# A nanobody against catechol 2,3-dioxygenase, mutant by mutant

The target was catechol 2,3-dioxygenase from Pseudomonadota: MFAHVQIGASDLRRMCVFYDRVLVHFGLERAAPLDAAGPAGIIWRVPARRWPQFVIGAPFDGGEATVGHGTQVSFLAAERPVVDAAWRAAMLNGGVDQGQPGLRLRYAPDFYAAYCLDPEGHKLCFVHTREVLG

The starting nanobody, numbered sequentially along the chain like the target, was: QVQLVESGGRLVQTGGSLRLSCAASGDTSRIEFMGWFRQAPGKEREFVAAISSSGGITYYADSVAGRFTISRDNAKNTVALQMNSLKPEDTAIYYCAAEVPLGGDYVEQYWGQGTQVTVSS

Structure prediction before any mutation:
Amino acid sequence: MFAHVQIGASDLRRMCVFYDRVLVHFGLERAAPLDAAGPAGIIWRVPARRWPQFVIGAPFDGGEATVGHGTQVSFLAAERPVVDAAWRAAMLNGGVDQGQPGLRLRYAPDFYAAYCLDPEGHKLCFVHTREVLG
Amino acid sequence: QVQLVESGGRLVQTGGSLRLSCAASGDTSRIEFMGWFRQAPGKEREFVAAISSSGGITYYADSVAGRFTISRDNAKNTVALQMNSLKPEDTAIYYCAAEVPLGGDYVEQYWGQGTQVTVSS
């Protein structure tokens, strides 16, 4: 489906801490340290798999990272408690609540989701629904 | 605040029919969905059916599709569940639920006290 998703970041160390604590709940782990050979982002992916990737990095043109209004990245949870744990991890590591874990019947009868902003204001969703899993 | 009151649960025979009703009161103008969940002894609460405030969207669990019909009377802020061709597996406490958006992606869910439906062999 997606090969990767990348968002811009200004404080890579702060953002790296946040995403380490959140993305582990989705089986995503940070890849090798930043590559000194060129402008490489910080990458999370499933261990032993190169793709798909979630990537953060400074913009290539040297300008400041910005948040795209109306954008959202959603991570698919294997079960409802994973949604709860990821949201709690986000709250504990500099995220801002945008909707506590619970059902959202607007999208599906079993759409169990939570929403937050990351430390730089990018919107995230953590979601479990059998509609996507099977 | 929203208050939900279920009625209509009782003992019925396999193959029978039953109609449940749920009346909503309080701040009902903000309700986006109303519906029914059920919980059998020793099992998790499971989705049964839901209807949007407009009536244009309905959802049914696979286990009840074609047998149950959800309907809404917006003038009375009531939701009904018509249950036909009842099976012993339909035995459960049936809970009315309402979902109210609070702005952004926040929602609040309200639950009734439940009404017992028992389907005998």

The site centred on the target loop from Leu103 to Pro109, which offered leucines, arginines and accessible backbone. The binder met it with all three CDRs and with framework residues Phe37 and Phe47. CDR3 also reached across to the target's strand residues Asp97, Gln98, Gly99, Tyr115 and Lys123. Every structure and binding outcome here was computed rather than measured.

## 1. Y59W/G104Y

In the starting baseline, binder Tyr59 in CDR2 hydrogen-bonded to the target's Leu105 backbone and rested on Pro109, while binder Gly104 in CDR3 had no steady partner. For this mutant, we'd expect weaker binding than the baseline's. It found no reliable pose, so the contacts could not explain the loss, and both replacements were dropped.

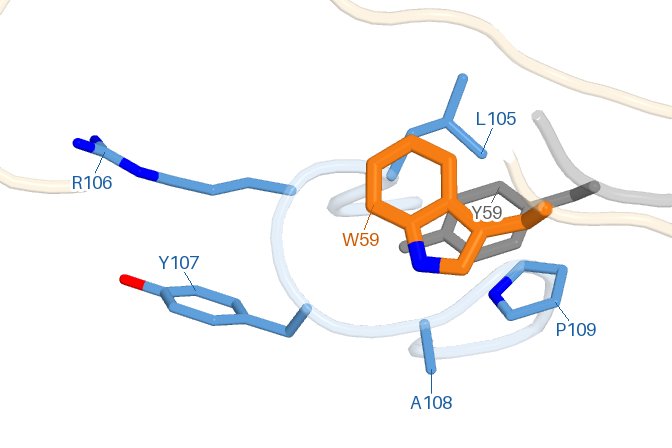
Y59W, with the old side chain gray, the new one orange and target residues Leu105 to Pro109 blue. Throughout, dashed lines are the polar contacts of just the one model drawn; the description keeps to bonds found in a majority of the models.

## 2. E99Q/G104Y/D105E

In CDR3, binder Glu99 lay against target Arg104 and Leu105, bonding to the latter's backbone. Binder Asp105, next to the unengaged Gly104, touched target Arg104 and Tyr115 and formed a salt bridge with Lys123. With these replacements, the binder was predicted to grip better, and it became the baseline.

Gln99 hydrogen-bonded to the target backbone at both Leu103 and Leu105, although binder Gln109 lost its bond to Leu103. Glu105 kept the aspartate's contacts, added packing against target Lys123 and paired backbone to backbone with target Gln98, which Tyr104 only grazed. An amide can donate hydrogen bonds to carbonyls, and a longer acid may reach the lysine more comfortably, but no replacement was tested alone.

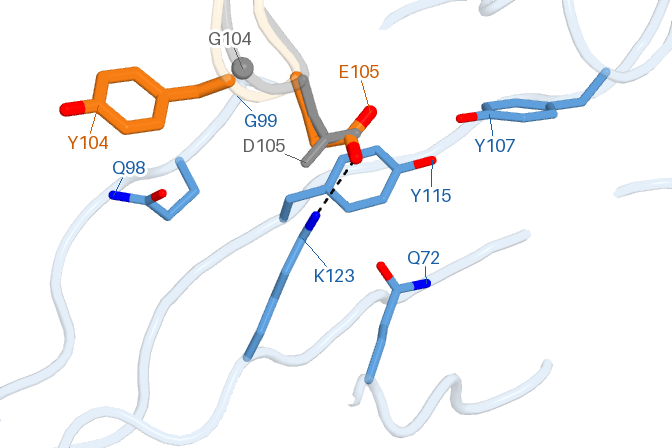
D105E and G104Y beside target Gln98, Tyr115 and Lys123.

## 3. Y59N/Y104I/V107G

Binder Tyr59 contacted target Leu105, Ala108 and Pro109, binder Tyr104 brushed Gln98, and binder Val107 leaned on Arg104. The predicted effect was much weaker binding. No dependable pose emerged, plausibly because shrinking positions 59 and 107 removed support from both ends of the target loop.

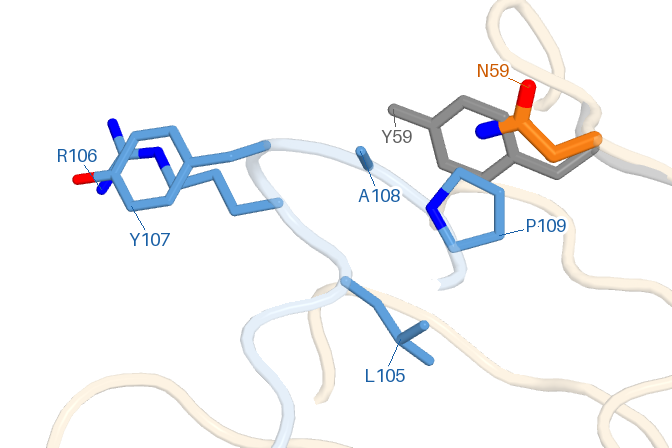
Y59N laid onto the baseline pose, near target Leu105 to Pro109.

## 4. Y59F/Y106H/V107Q

Binder Tyr59 and Val107 flanked the target loop, while binder Tyr106 covered target Asp97 to Gly99 and bonded to the Asp97 backbone. Computed binding came out about equal to the baseline's, and the baseline stayed.

Phe59 still touched target Pro109 but had no hydroxyl to bond with. His106 paired its backbone with target Gln98, and Gln107 bonded to the target's Leu103 backbone while still touching Arg104. Gains and losses may have cancelled.

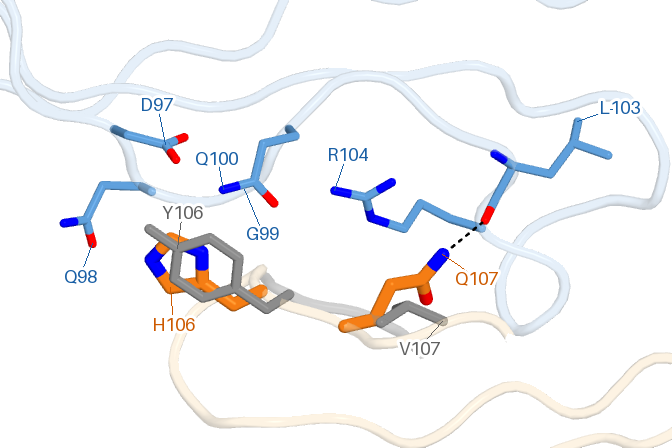
Y106H and V107Q with target Asp97 to Gln100, Leu103 and Arg104.

## 5. F33I/E105P

Binder Phe33 in CDR1 sat on target Leu105 and Arg106, and binder Glu105 held the salt bridge to Lys123. We'd expect this mutant to bind far more weakly than the baseline. Its placement was uncertain. Proline has neither a charge nor a backbone NH, making it a reasonable suspect, though the two effects could not be separated.

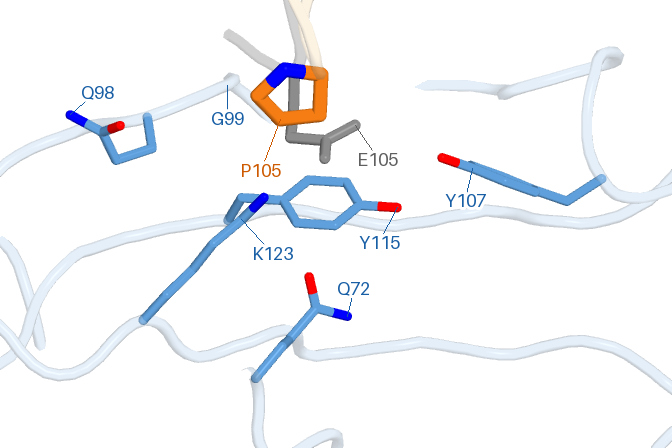
E105P superimposed on the baseline pose, near target Gln98, Tyr115 and Lys123.

## 6. Y59I/Q99R

Binder Tyr59 and Gln99 both hydrogen-bonded to the target's Leu105 backbone, and Gln99 also reached Leu103. With both replaced, the modelled grip was far worse. The complex had no convincing arrangement. Isoleucine's side chain cannot hydrogen-bond, and an arginine may be too long and too positive beside target Arg104 and Arg106.

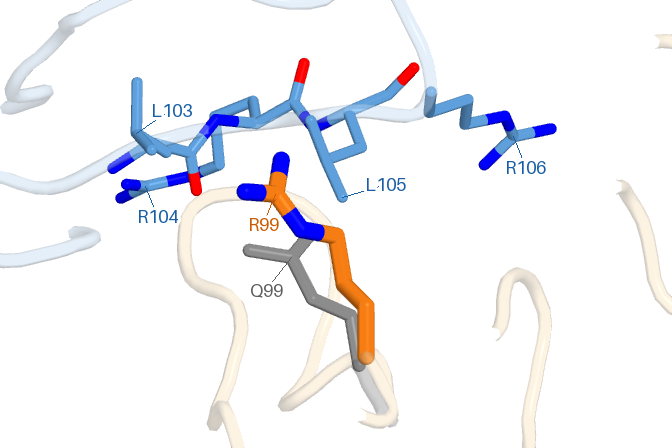
Q99R overlaid on the baseline pose, beside target Leu103 to Arg106.

## 7. Y59A/V107I

Binder Tyr59 spanned target Leu105, Ala108 and Pro109, and binder Val107 touched Arg104. The expected effect was weaker binding. Without a trustworthy pose the cause remained open, but losing a whole ring seemed a larger disturbance than lengthening valine by one carbon.

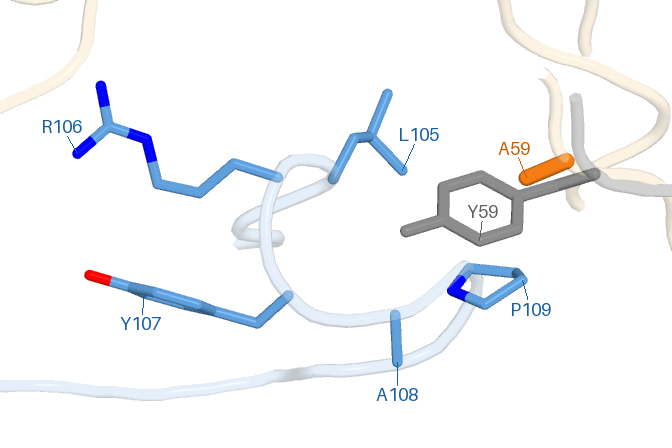
Y59A facing target Leu105 to Pro109.

## 8. F33L/Y104F/Y106K

Binder Phe33 covered target Leu105 and Arg106, while binder Tyr104 skimmed, and Tyr106 lay along, the target strand around Gln98. Predicted binding came out far weaker than the baseline's. The mutant could not be placed with confidence, and giving up aromatic packing in two places may have been too costly.

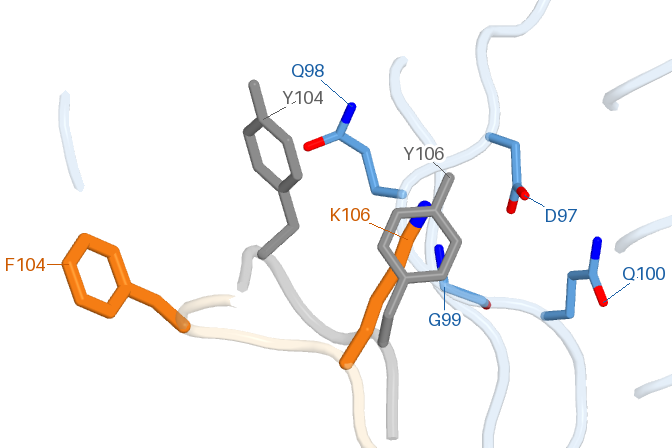
Y106K and Y104F laid onto the baseline pose, along target Asp97 to Gln100.

## 9. F33L/Q99V

Binder Phe33 and Gln99 both pressed against target Leu105, with the glutamine also bonding to the loop's backbone. Here we'd expect much weaker binding than the baseline's. No clear pose was found. Valine cannot make the amide's hydrogen bonds, although F33L, shared with the previous mutant, could also have contributed.

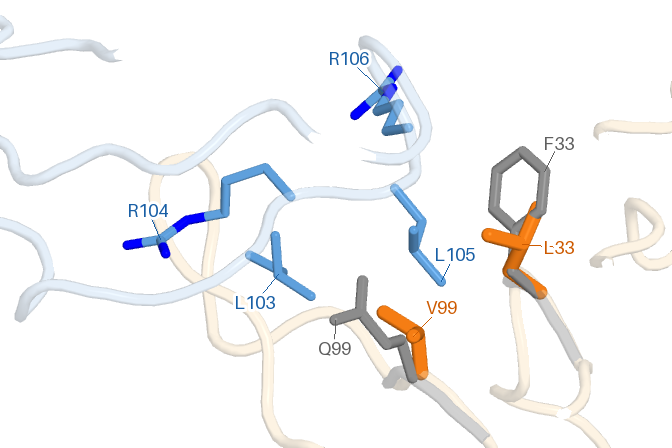
Q99V and F33L overlaid on the baseline pose, near target Leu103 to Arg106.

## 10. Q99D/Y104T

Binder Gln99 held the target backbone at Leu103 and Leu105, whereas binder Tyr104 hardly reached Gln98. This mutant was predicted to grip far worse. Its contacts were unresolved, but aspartate is shorter than glutamine and, when charged, donates no hydrogen bond, so it probably suited that backbone poorly.

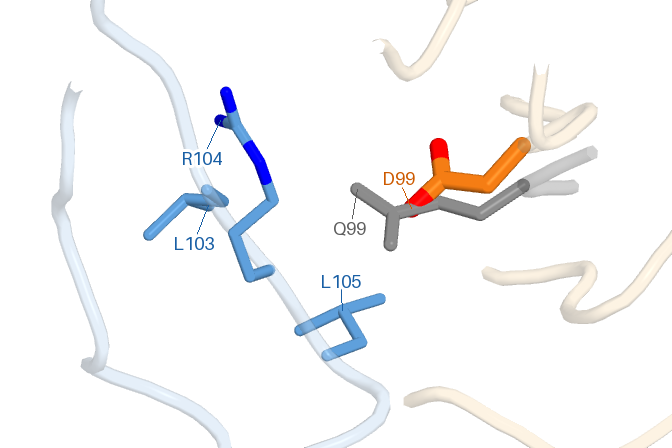
Q99D beside target Leu103, Arg104 and Leu105.

## 11. Y59T/V107T

Binder Tyr59 supported the Pro109 end of the target loop, and binder Val107 the Arg104 end. The computed effect was a large loss of binding, with no settled pose. Threonine was probably too short to stand in for tyrosine, and it made the valine position more polar.

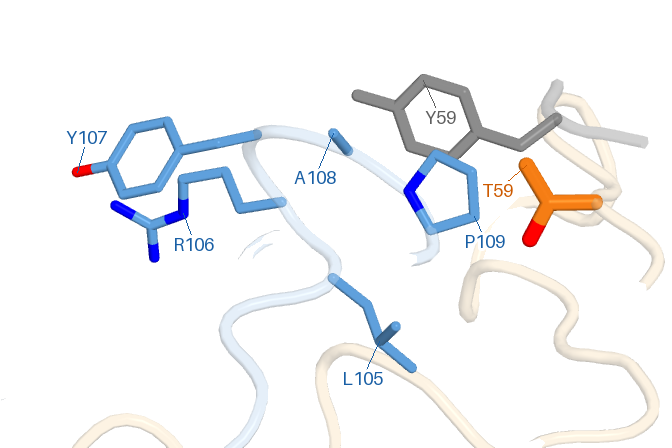
Y59T opposite target Leu105 to Pro109.

## 12. Y59K/Y104K/Y106R

Binder Tyr59 and Tyr106 bonded to the target backbone at Leu105 and Asp97 respectively, and binder Tyr104 grazed Gln98. Modelled binding came out roughly level with the baseline, which was retained.

Lys59 kept the bond to target Leu105 and the contact with Pro109, Lys104 stayed marginal, and Arg106 held target Asp97 through both its backbone and a salt bridge. Binder Phe47 also gained contact with target Leu105. Long hydrogen-bond donors could apparently do much of the tyrosines' work.

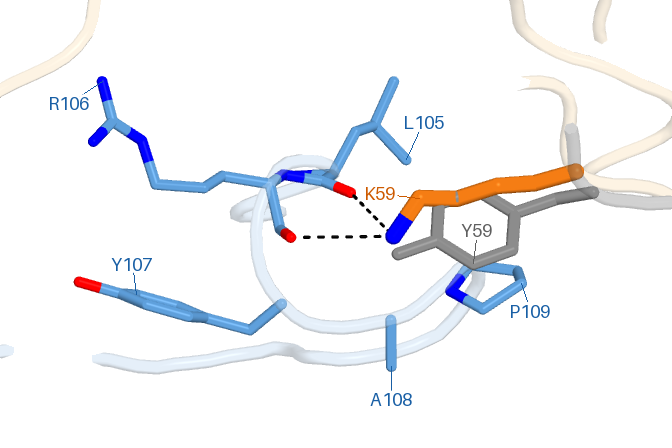
Y59K alongside target Leu105 to Pro109.

## 13. E105Y/V107D

Binder Glu105 engaged target Gln98, Arg104, Tyr115 and Lys123, and binder Val107 rested on Arg104. We'd expect binding far below the baseline's for this mutant. It gave no reliable geometry. Losing the salt bridge was a likely cause, and an acid placed near target Arg104 evidently did not compensate.

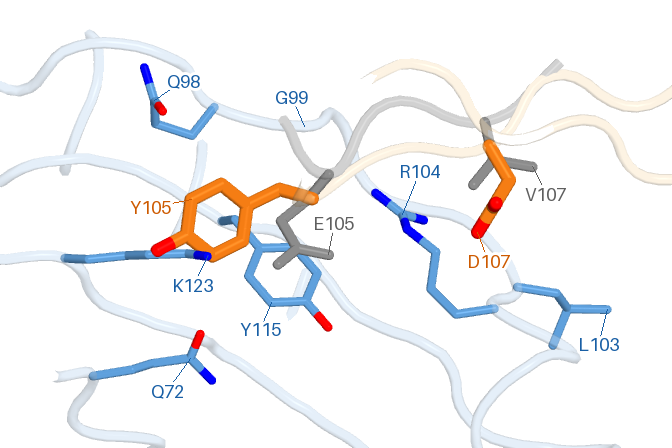
E105Y and V107D superimposed on the baseline pose, with target Arg104, Tyr115 and Lys123.

## 14. E32M/Y59R/E105M

Binder Glu32 and Glu105 formed salt bridges with target Arg106 and Lys123 respectively, and binder Tyr59 bonded to the Leu105 backbone. With these replacements, the predicted grip was much poorer, and the pose was indeterminate. Removing two acids while adding an arginine probably spoiled the charge match with this basic site.

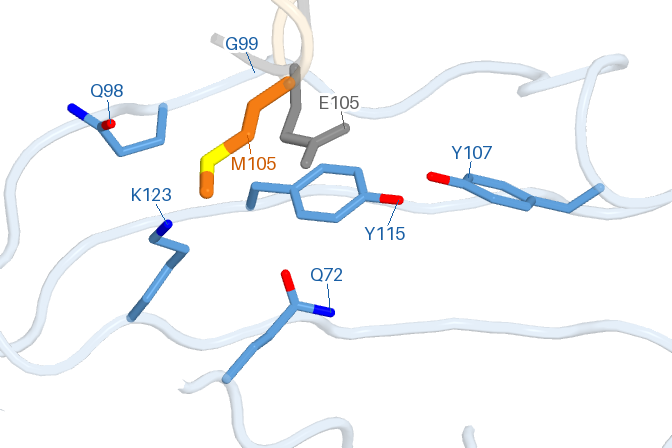
E105M near target Gln98, Tyr115 and Lys123.

## 15. Y59W/Y106H

Binder Tyr59 touched target Leu105, Ala108 and Pro109, and binder Tyr106 lay over target Asp97 to Gly99. The expected effect was stronger binding, and this mutant became the baseline.

Trp59 preserved the tyrosine's contacts, hydrogen bond included. His106 let go of target Asp97 but kept Gln98 and Gly99, and binder Tyr104 settled onto Gln98. The broader indole or the closer Tyr104 may have helped. Trp59 and Tyr104 had fared worse together in the first mutant, so their value seemed to depend on the rest of CDR3.

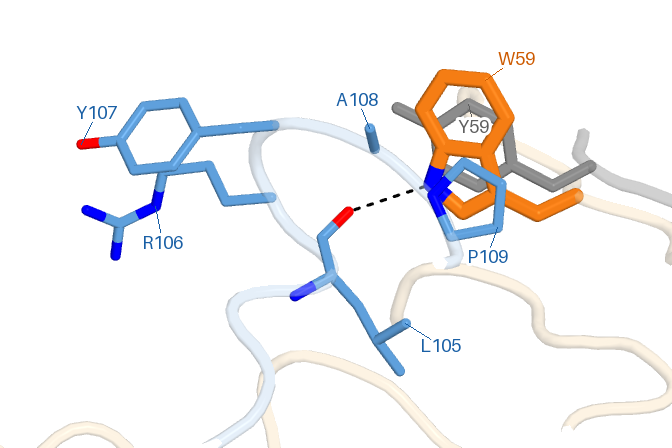
Y59W against target Leu105 to Pro109.

## 16. F33I/T58I

Binder Phe33 contacted target Leu105 and Arg106, while binder Thr58 in CDR2 made no lasting contact. Predicted binding came out stronger than the baseline's, and both replacements were carried forward.

Ile33 touched only target Leu105, and Ile58 still had no steady partner. Elsewhere, binder Phe37, Ile57 and Trp59 gained contacts with target Leu105, Arg106 and Tyr107 respectively, suggesting that the loop had seated more closely. That F33I was tolerated here also pointed toward proline as the trouble in mutant 5.

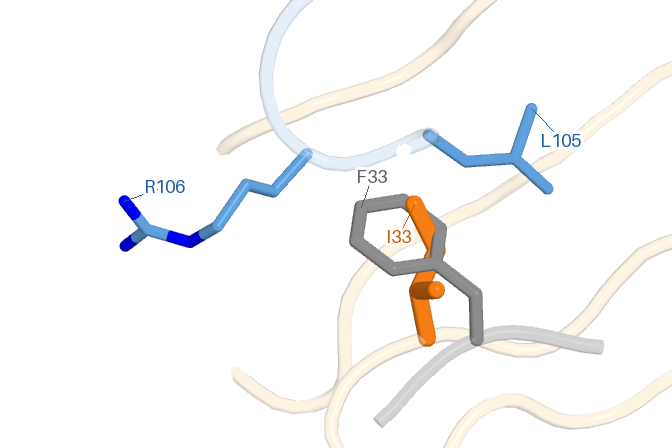
F33I beside target Leu105 and Arg106.

## 17. W59G/Y104W

Binder Trp59 bonded to the target's Leu105 backbone and covered Tyr107 to Pro109, and binder Tyr104 rested on Gln98. For this mutant we'd expect weaker binding than the baseline's, so it was not kept.

Gly59 had no steady contact, while Trp104 simply kept target Gln98. Target Arg106 gained binder Ile33 as a partner but lost Ile57. The missing indole at position 59 was the likelier cause.

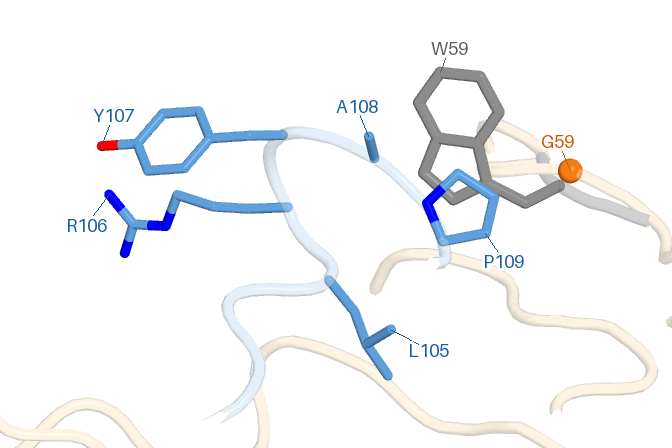
W59G facing target Leu105 to Pro109.

## What this target wants from a binder

The best design was mutant 16, carrying F33I/T58I/Y59W/E99Q/G104Y/D105E/Y106H. It was predicted to bind far better than the start, with moderate confidence in the modelled interface.

Its sequence was: QVQLVESGGRLVQTGGSLRLSCAASGDTSRIEIMGWFRQAPGKEREFVAAISSSGGIIWYADSVAGRFTISRDNAKNTVALQMNSLKPEDTAIYYCAAQVPLGYEHVEQYWGQGTQVTVSS

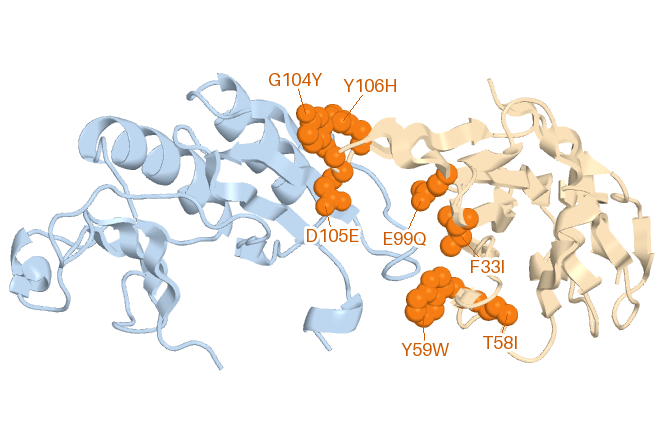
The final complex, with the target pale blue, the binder pale orange and the side chains that differ from the start as orange spheres.

The predictions favored a binder that held the target loop by its backbone, using glutamine at binder position 99 and a large side chain at 59. Tryptophan served there in the best design, though tyrosine, phenylalanine and lysine were workable in some combinations. Hydrophobic binder residues at 33, 37 and 47 surrounded target Leu105, and binder Val107 supported Arg104. Acids at binder positions 32 and 105 paired with target Arg106 and Lys123. Binder positions 104 and 106 were more permissive, accepting aromatic or, in one combination, basic side chains.

The predictions disfavored small or branched aliphatic residues and short polar ones at 59, arginine, valine or aspartate at 99, and loss of the acid at 105. Every mutant carried several replacements, so these preferences remain inferences from combinations.